The binder covers a largely helical surface of YerC/YecD, a TrpR family protein from Acidaminococcus, where a stretch rich in leucine is bordered by charged side chains. The binder is an 87-residue miniprotein that presents its first, second and fourth helices to this surface.

Target sequence: MCLDFLEDICTPNELKALSQRLEVAVRLHRGENYAKIVNDTGASSTTVSRVNRCLNYGAGGYRKVIPMLLEEGE

Starting binder: SNSEKARRLLLRLLRLVAKSGEAESEALTEAISEFRKVVSGGISKKEDKERVKEILKEIAKKHKFSPATQLFIELMINKIEDLIEEQ

Computed backbone of the complex, before any changes:
């Protein structure tokens, strides 16, 4: 069903990589500093900077979607 | 654990994509196919990865995806950017 579809879309490595970026976005949204995010998530400072750019200036939906994910995470 | 929480966030995003009705979109399917070619090693040259990145950007610009699907495509683009920088 839904999980089987997701596993067909992405391999475990792809899921891990994409989920790391999403966690970085959530932490940036909450106001965590870069150093803490790098240390806690394992993402590079370059990755954190790119996600921050997308969050603040992108049309990619980060600002619109992150609140929805946190709401459903309950 | 942190990895479990991050995985759950991604699964929630993908459920939003499915709820939008866009999971079977030809445009999204193509974006995923191109992304998989890069991450599987089927597209290994830096220049070819740059081309795939631009393809995904154009797909996202031309198609009016829901915010959730737009974010999913942005995540794929960001991963490709990291792979380019590692070369």
């Amino acid at each position: 069903m839904c999980l089987d579809f997701l596993e067909d879309i992405c391999t475990p490595n792809e899921l891990k990589a994409l989920s790391q970026r999403l966690e970085v976005a959530v932490r940036l949204h909450r106001g965590e500093n870069y150093a803490k995010i790098v240390n806690d998530t394992g993402a590079s400072s370059t990755t954190v900077s790119r996600v921050n750019r997308c969050l603040n200036y992108g049309a990619g939906g980060y600002r619109k979607v992150i609140p929805m994910l946190l709401e459903e995470g309950e | 654990s942190n990895s479990e929480k991050a995985r759950r966030l991604l699964l929630r995003l993908l459920r939003l994509v499915a709820k939008s009705g866009e999971a079977e979109s030809e445009a999204l399917t193509e974006a995923i196919s191109e992304f998989r070619k890069v991450v599987s090693g089927g597209i290994s040259k830096k220049e070819d990865k740059e081309r795939v990145k631009e393809i995904l950007k154009e797909i996202a610009k031309k198609h009016k995806f829901s915010p959730a699907t737009q974010l999913f495509i942005e995540l794929m683009i960001n991963k490709i950017e990291d792979l380019i920088e590692e070369q």

All structures are computed, and the effect of each substitution is inferred from a prediction rather than measured. Each candidate alters the baseline, meaning the best binder so far.

## Candidate 1: positions 13 and 14

The first helix takes two substitutions, leucine 13 to methionine and leucine 14 to lysine. Binder Leu13 rests against the target's Leu22 and Leu69, and Leu14 against its Leu6. The predicted effect is negative. Methionine keeps only Leu22, while lysine reaches target Leu3 and forms salt bridges with Asp4 and Glu7. These may not repay the lost hydrophobic contact, though neither substitution is tested alone.

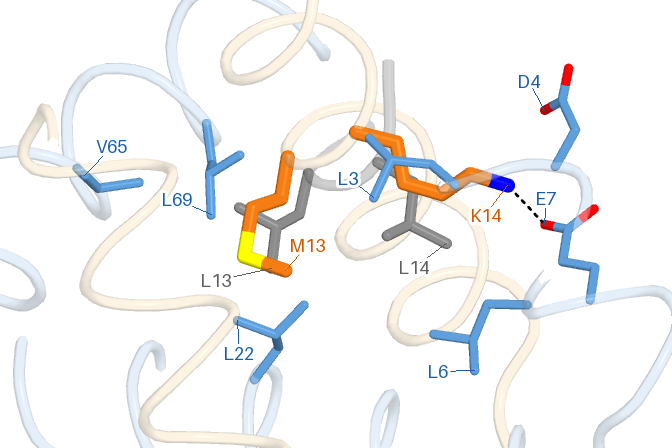
Leucine 13 to methionine and leucine 14 to lysine near target Leu3, Asp4, Glu7, Leu22 and Leu69, with old side chains gray, new ones orange and target residues blue. The close-ups each come from a single predicted structure, whose polar contacts are dashed; the discussion ignores those that don't recur across predictions.

## Candidate 2: position 5

The substitution is lysine 5 to leucine, where the lysine has no consistent partner on the target. The candidate is predicted to bind better and becomes the baseline. Leucine lies against target Glu23, probably adding a little buried surface at the rim.

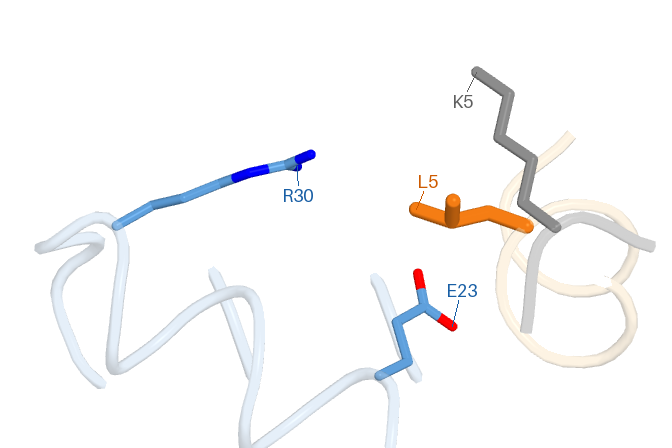
Lysine 5 to leucine, with target Glu23 and Arg30.

## Candidate 3: position 16

Binder Leu16 touches target Met68. With leucine 16 to tyrosine, predicted binding is essentially unchanged, and the baseline stands. The ring also reaches target Leu69 and hydrogen-bonds to Glu72, but contacts with target Leu22 fade elsewhere, perhaps offsetting the gain.

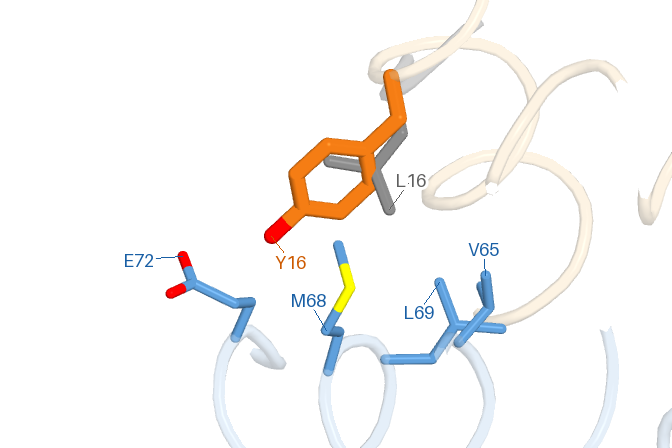
Leucine 16 to tyrosine, with target Met68, Leu69 and Glu72.

## Candidate 4: position 79

In the fourth helix, lysine 79 to threonine replaces a residue that contacts target Ala17. The result is a better predicted binder, and threonine is carried forward. It sits against target Arg21, which lay close to the lysine in the starting model, so relief of repulsion between positive charges is a likely reason.

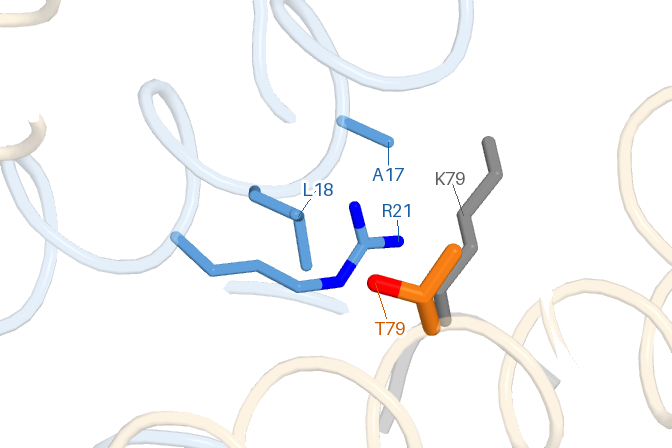
Lysine 79 to threonine, with target Ala17, Leu18 and Arg21.

## Candidate 5: position 39

Valine 39 to serine alters a second-helix residue that meets target Asn13 and Glu14. The predicted effect is neutral, so valine stays. Serine gives up Asn13 but hydrogen-bonds to Glu14, apparently an even trade at this polar spot.

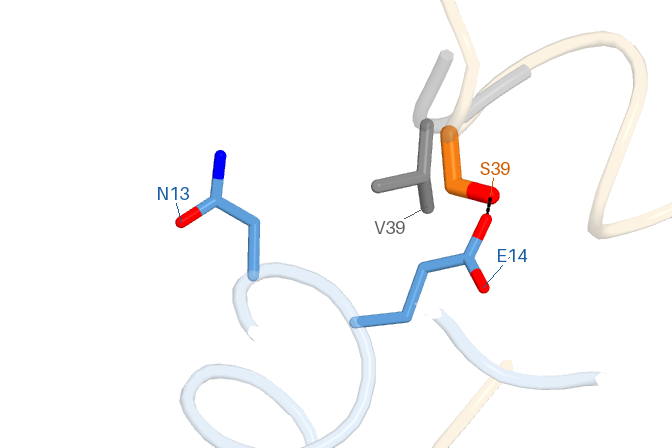
Valine 39 to serine, with target Asn13 and Glu14.

## Candidate 6: positions 8, 15 and 81

Three charges are reversed: arginine 8 to glutamate, arginine 15 to glutamate and glutamate 81 to arginine. The binder's arginines only graze target Glu74 and Cys2, respectively, whereas its Glu81 forms a salt bridge with target Arg50. This candidate is predicted to bind worse. The new glutamates make little or no contact, and Arg81 now puts a positive charge beside target Arg50. That repulsion is the likeliest cause, although it is not isolated.

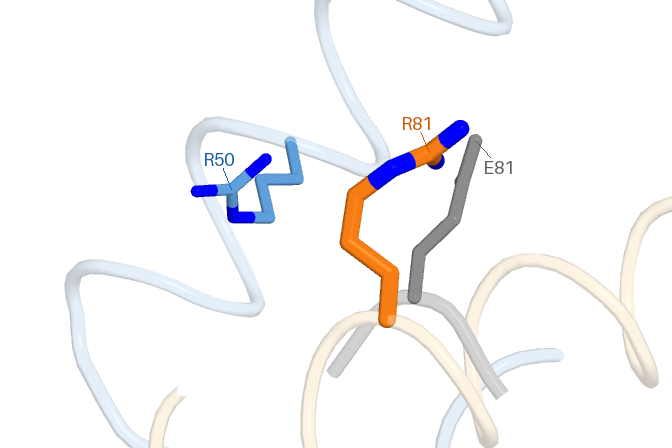
Glutamate 81 to arginine, with target Arg50.

## Candidate 7: position 71

Leucine 71 to tyrosine enlarges a side chain nestled against target Gly61, Tyr62 and Val65. The predicted effect is strongly negative, and leucine is retained. Tyrosine reaches target Leu22, but binder Phe72 loses target Leu18 and binder Glu74 loses target Tyr62. The ring may be too bulky for the helix to seat as before.

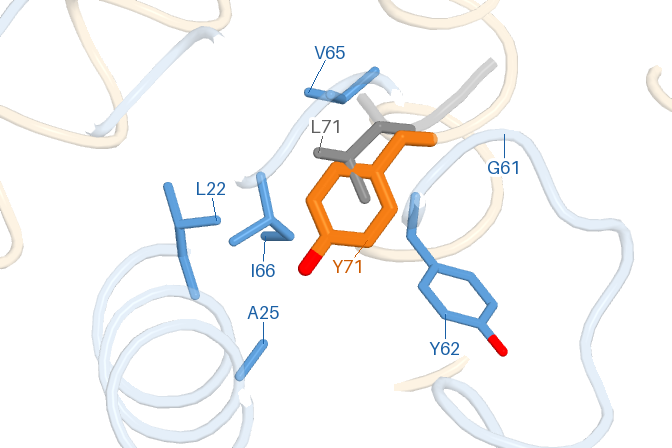
Leucine 71 to tyrosine, with target Leu22, Gly61, Tyr62 and Val65.

## Candidate 8: position 75

One helical turn along, binder Leu75 fits against target Arg21, Leu22 and Tyr62. Changing leucine 75 to phenylalanine gives a much poorer predicted binder. The ring keeps the same partners, while binder Phe72 loses target Leu18. The contacts hardly explain so large a drop, but a shape mismatch is plausible.

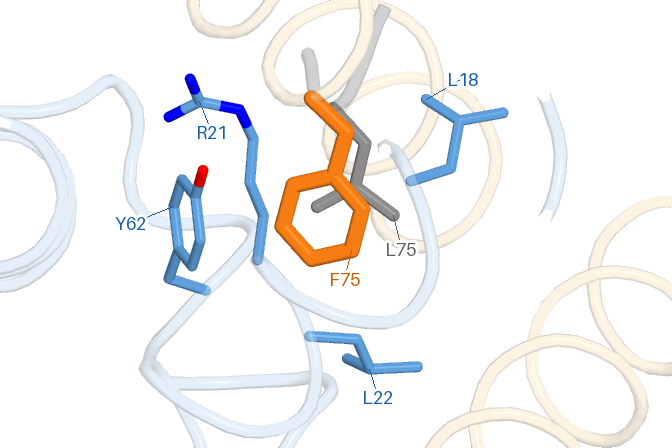
Leucine 75 to phenylalanine, with target Leu18, Arg21, Leu22 and Tyr62.

## Candidate 9: positions 9 and 16

Leucine 9 to tyrosine is paired with leucine 16 to tyrosine. Binder Leu9 contacts target Leu22 and Val26, while Leu16 now only brushes the region around target Met68. The candidate is predicted to bind about as well as the baseline and is not adopted. Tyr9 adds target Leu69 and Leu70, and Tyr16 again hydrogen-bonds to target Glu72. There seems to be room for both rings, with no net benefit.

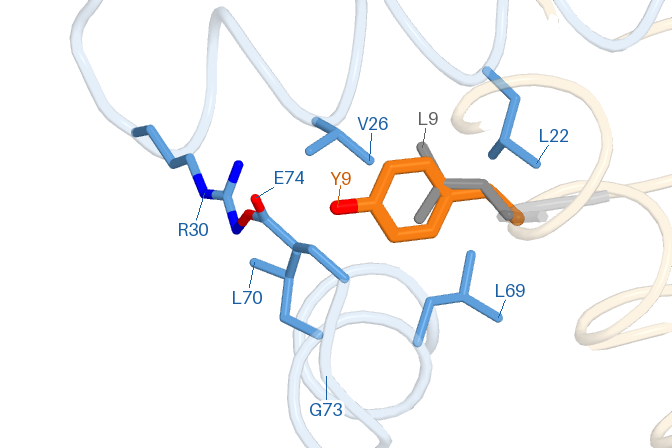
Leucine 9 to tyrosine, with target Leu22, Val26, Leu69 and Leu70.

## Candidate 10: positions 18 and 78

This candidate combines alanine 18 to glutamate with asparagine 78 to aspartate. The alanine has no stable contact, and the asparagine touches target Arg50 and hydrogen-bonds to Tyr62. The predicted effect is negative. Glu18 skims target Met1 and Cys2, while Asp78 keeps the hydrogen bond but loses Arg50. Partly burying a charge without a salt bridge could be costly, though either substitution may be responsible.

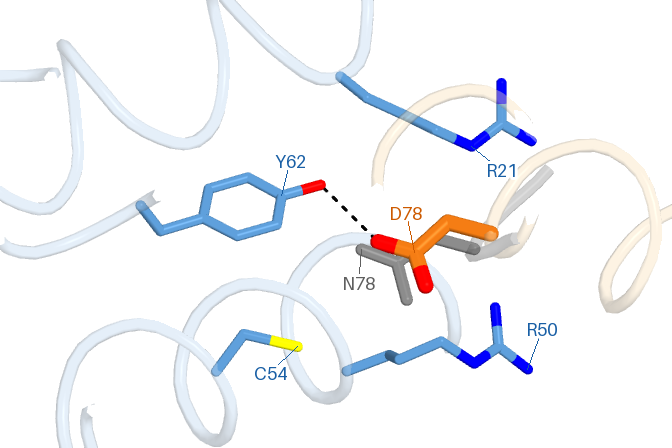
Asparagine 78 to aspartate, with target Arg21, Arg50, Cys54 and Tyr62.

## Candidate 11: positions 10, 16 and 78

The substitutions are leucine 10 to phenylalanine, leucine 16 to tyrosine and asparagine 78 to isoleucine. Binder Leu10 lies among target Leu15, Leu18, Ser19 and Leu22, Leu16 is marginal near target Met68, and Asn78 meets target Arg50 and Tyr62. The combination is predicted to bind better, and all three enter the baseline.

Phe10 keeps leucine's partners and adds target Cys10, and Tyr16 covers target Met68, Leu69 and Glu72. Ile78 settles against target Arg21, Arg50, Val51 and Cys54, while binder Glu74 takes over the hydrogen bond to target Tyr62. Since Tyr16 was neutral earlier, fuller hydrophobic burial at 10 or 78 is the likelier explanation, but the credit cannot be divided.

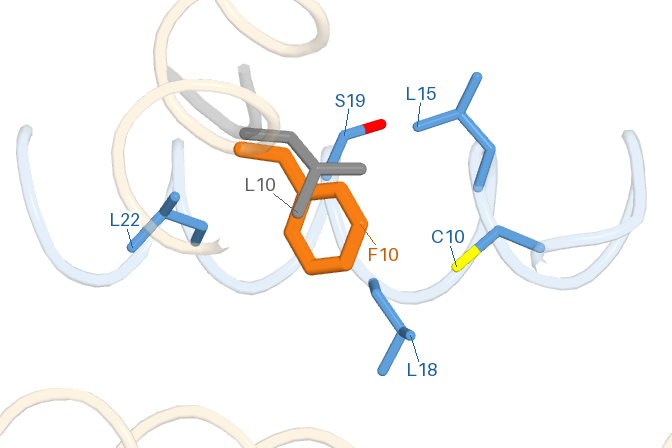
Leucine 10 to phenylalanine, with target Cys10, Leu15, Leu18, Ser19 and Leu22.

## Candidate 12: positions 23 and 74

Alanine 23 to phenylalanine changes a loop residue with no lasting contact, and glutamate 74 to aspartate shortens one that touches target Cys54 and hydrogen-bonds to Tyr62. The predicted effect is positive, and both are kept. Phe23 reaches target Ile9, while Asp74 preserves the glutamate's interactions. The new hydrophobic contact could account for the gain, as could a less flexible acid.

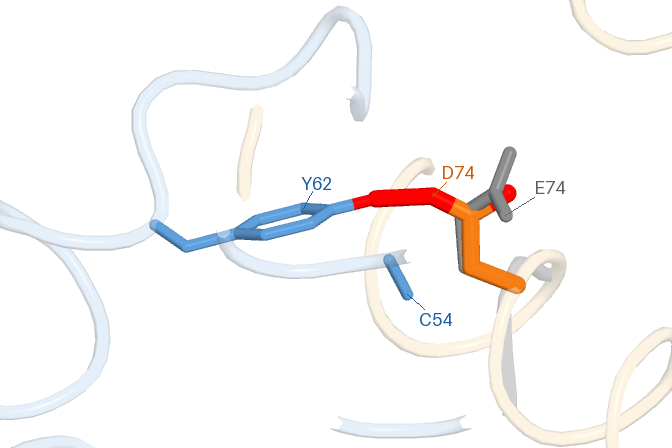
Glutamate 74 to aspartate, with target Cys54 and Tyr62.

## Candidate 13: position 75

Leucine 75 to tryptophan replaces a side chain now resting on target Arg21 and Leu22. This candidate is predicted to bind far worse. Tryptophan reaches target Leu18, Ala25 and Val51, but it and the binder's Phe10 and Leu13 all lack contact with target Leu22. Together with the phenylalanine result, this suggests that large rings at 75 disturb the fit around them.

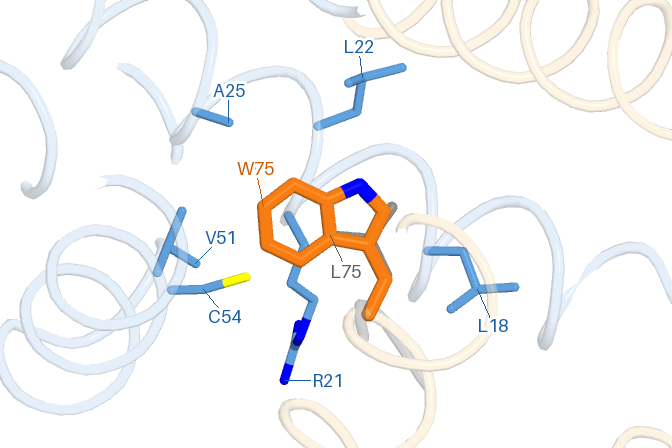
Leucine 75 to tryptophan, with target Leu18, Arg21, Leu22, Ala25 and Val51.

## Candidate 14: positions 6 and 16

Alanine 6 to isoleucine accompanies tyrosine 16 to phenylalanine. Binder Ala6 faces target Ser19 and Glu23, while Tyr16 lies on target Met68 and Leu69 and hydrogen-bonds to Glu72. The pair makes a poorer predicted binder. Ile6 finds no new partner, and Phe16 cannot form the hydrogen bond. Because leucine and tyrosine at 16 fared alike earlier, crowding at 6 is a reasonable but unproven explanation.

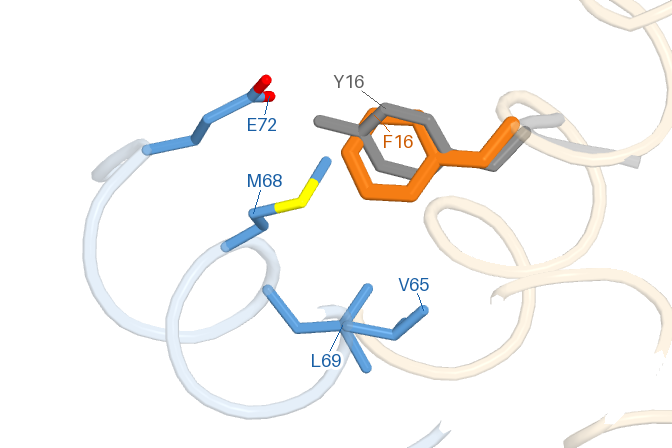
Tyrosine 16 to phenylalanine, with target Met68, Leu69 and Glu72.

## Candidate 15: position 12

Binder Arg12 hydrogen-bonds to the backbone of target Leu69 and forms a salt bridge with Glu72. With arginine 12 to aspartate, the predicted effect is negative. Both interactions disappear, and the aspartate sits near target Glu72, where like charges probably repel.

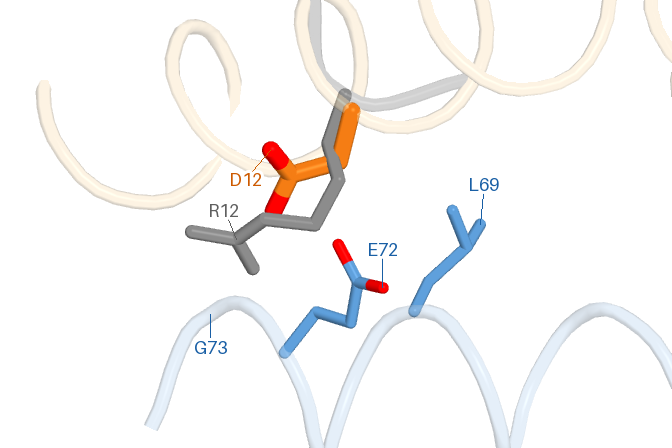
Arginine 12 to aspartate, with target Leu69, Glu72 and Gly73.

## Candidate 16: positions 35 and 71

Here phenylalanine 35 to arginine joins leucine 71 to phenylalanine. Binder Phe35 covers target Glu14 and Leu18, and Leu71 contacts target Tyr62. The candidate is predicted to bind worse. Arg35 forms a salt bridge with target Glu14 but leaves Leu18, and Phe71 moves from Tyr62 to target Leu22, Ala25, Val65 and Ile66. Either lost hydrophobic cover or another bulky ring at 71 could be the cause.

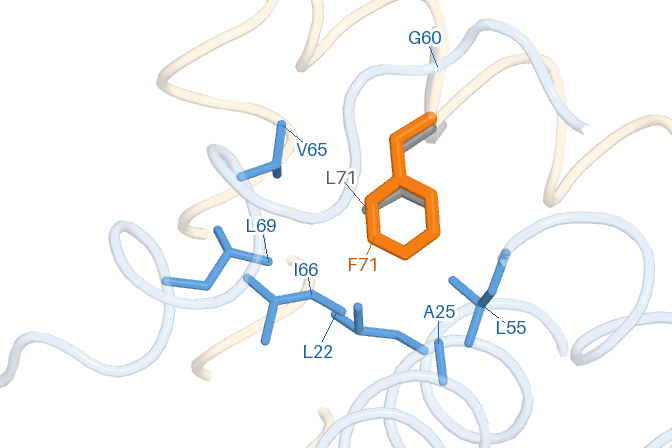
Leucine 71 to phenylalanine, with target Leu22, Ala25, Val65 and Ile66.

## Candidate 17: position 12

Arginine 12 to leucine replaces the residue bonded to the target's Leu69 backbone and Glu72 side chain. Predicted binding holds about level, and arginine stays. Leucine lies against both residues without polar bonds. The salt bridge therefore seems replaceable, and aspartate's penalty probably came from its negative charge or its lack of compensating contact.

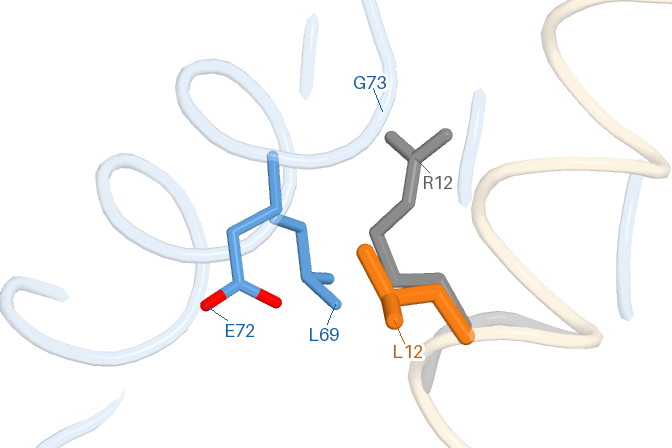
Arginine 12 to leucine, with target Leu69, Glu72 and Gly73.

## Candidate 18: positions 10, 70 and 78

The substitutions are phenylalanine 10 to methionine, glutamine 70 to lysine and isoleucine 78 to serine. Binder Phe10 spans the patch from target Cys10 to Leu22, Gln70 grazes target Tyr62, and Ile78 fills the space by target Arg21, Arg50, Val51 and Cys54. The result is a far poorer predicted binder. Met10 loses target Cys10 and Leu15, Lys70 touches target Ala59, and Ser78 scarcely reaches isoleucine's partners. Weaker hydrophobic filling at 10 and 78 is a likely cause, though no substitution is isolated.

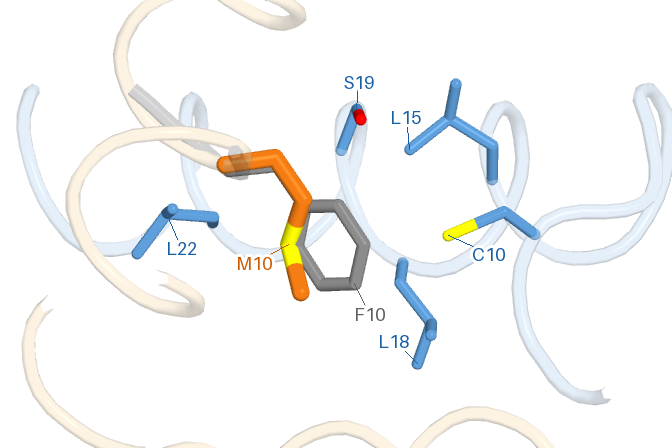
Phenylalanine 10 to methionine, with target Cys10, Leu15, Leu18, Ser19 and Leu22.

## The resulting design

Candidate 12 is the best overall, carrying Leu5, Phe10, Tyr16, Phe23, Asp74, Ile78 and Thr79. It is predicted to bind far better than the starting binder, and its modelled interface is confident.

Final binder: SNSELARRLFLRLLRYVAKSGEFESEALTEAISEFRKVVSGGISKKEDKERVKEILKEIAKKHKFSPATQLFIDLMIITIEDLIEEQ

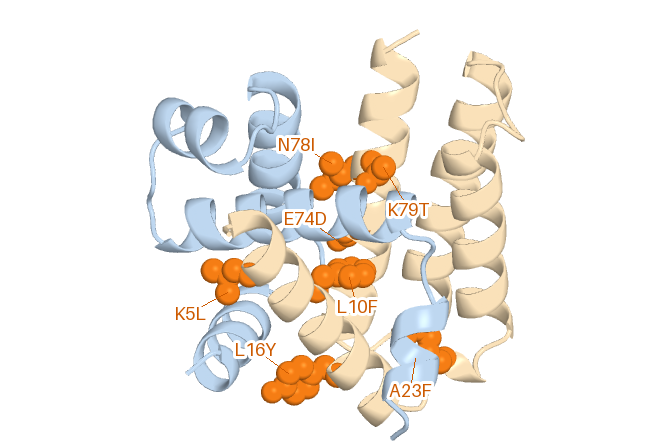
The whole final complex, with the target pale blue, the binder pale orange and side chains that differ from the start as orange spheres.

## What the predictions favor

The predictions favor a closely fitted hydrophobic center over target Leu18, Leu22 and Tyr62, supplied by binder Phe10, Leu13, Phe35, Leu71 and Leu75, with Ile78 alongside by target Val51 and Cys54. The clearest preference is for leucine at binder positions 71 and 75, where aromatic rings should be avoided. Phenylalanine at 10, isoleucine at 78, phenylalanine at 23 and aspartate at 74 are also favored, but only on evidence from combined substitutions.

Around this center, the predictions favor charges that complement the target. Binder Glu81, Asp82 and Glu85 pair with target Arg50, and neutral threonine is preferred to lysine at binder position 79, beside target Arg21. At the rim, leucine is preferred to lysine at binder position 5, while positions 9, 16 and 39 tolerate the alternatives tyrosine, leucine and serine, respectively. Binder position 12 accepts arginine or leucine. The charges to avoid are a negative one there, next to target Glu72, and positive ones facing target Arg21 or, probably, Arg50.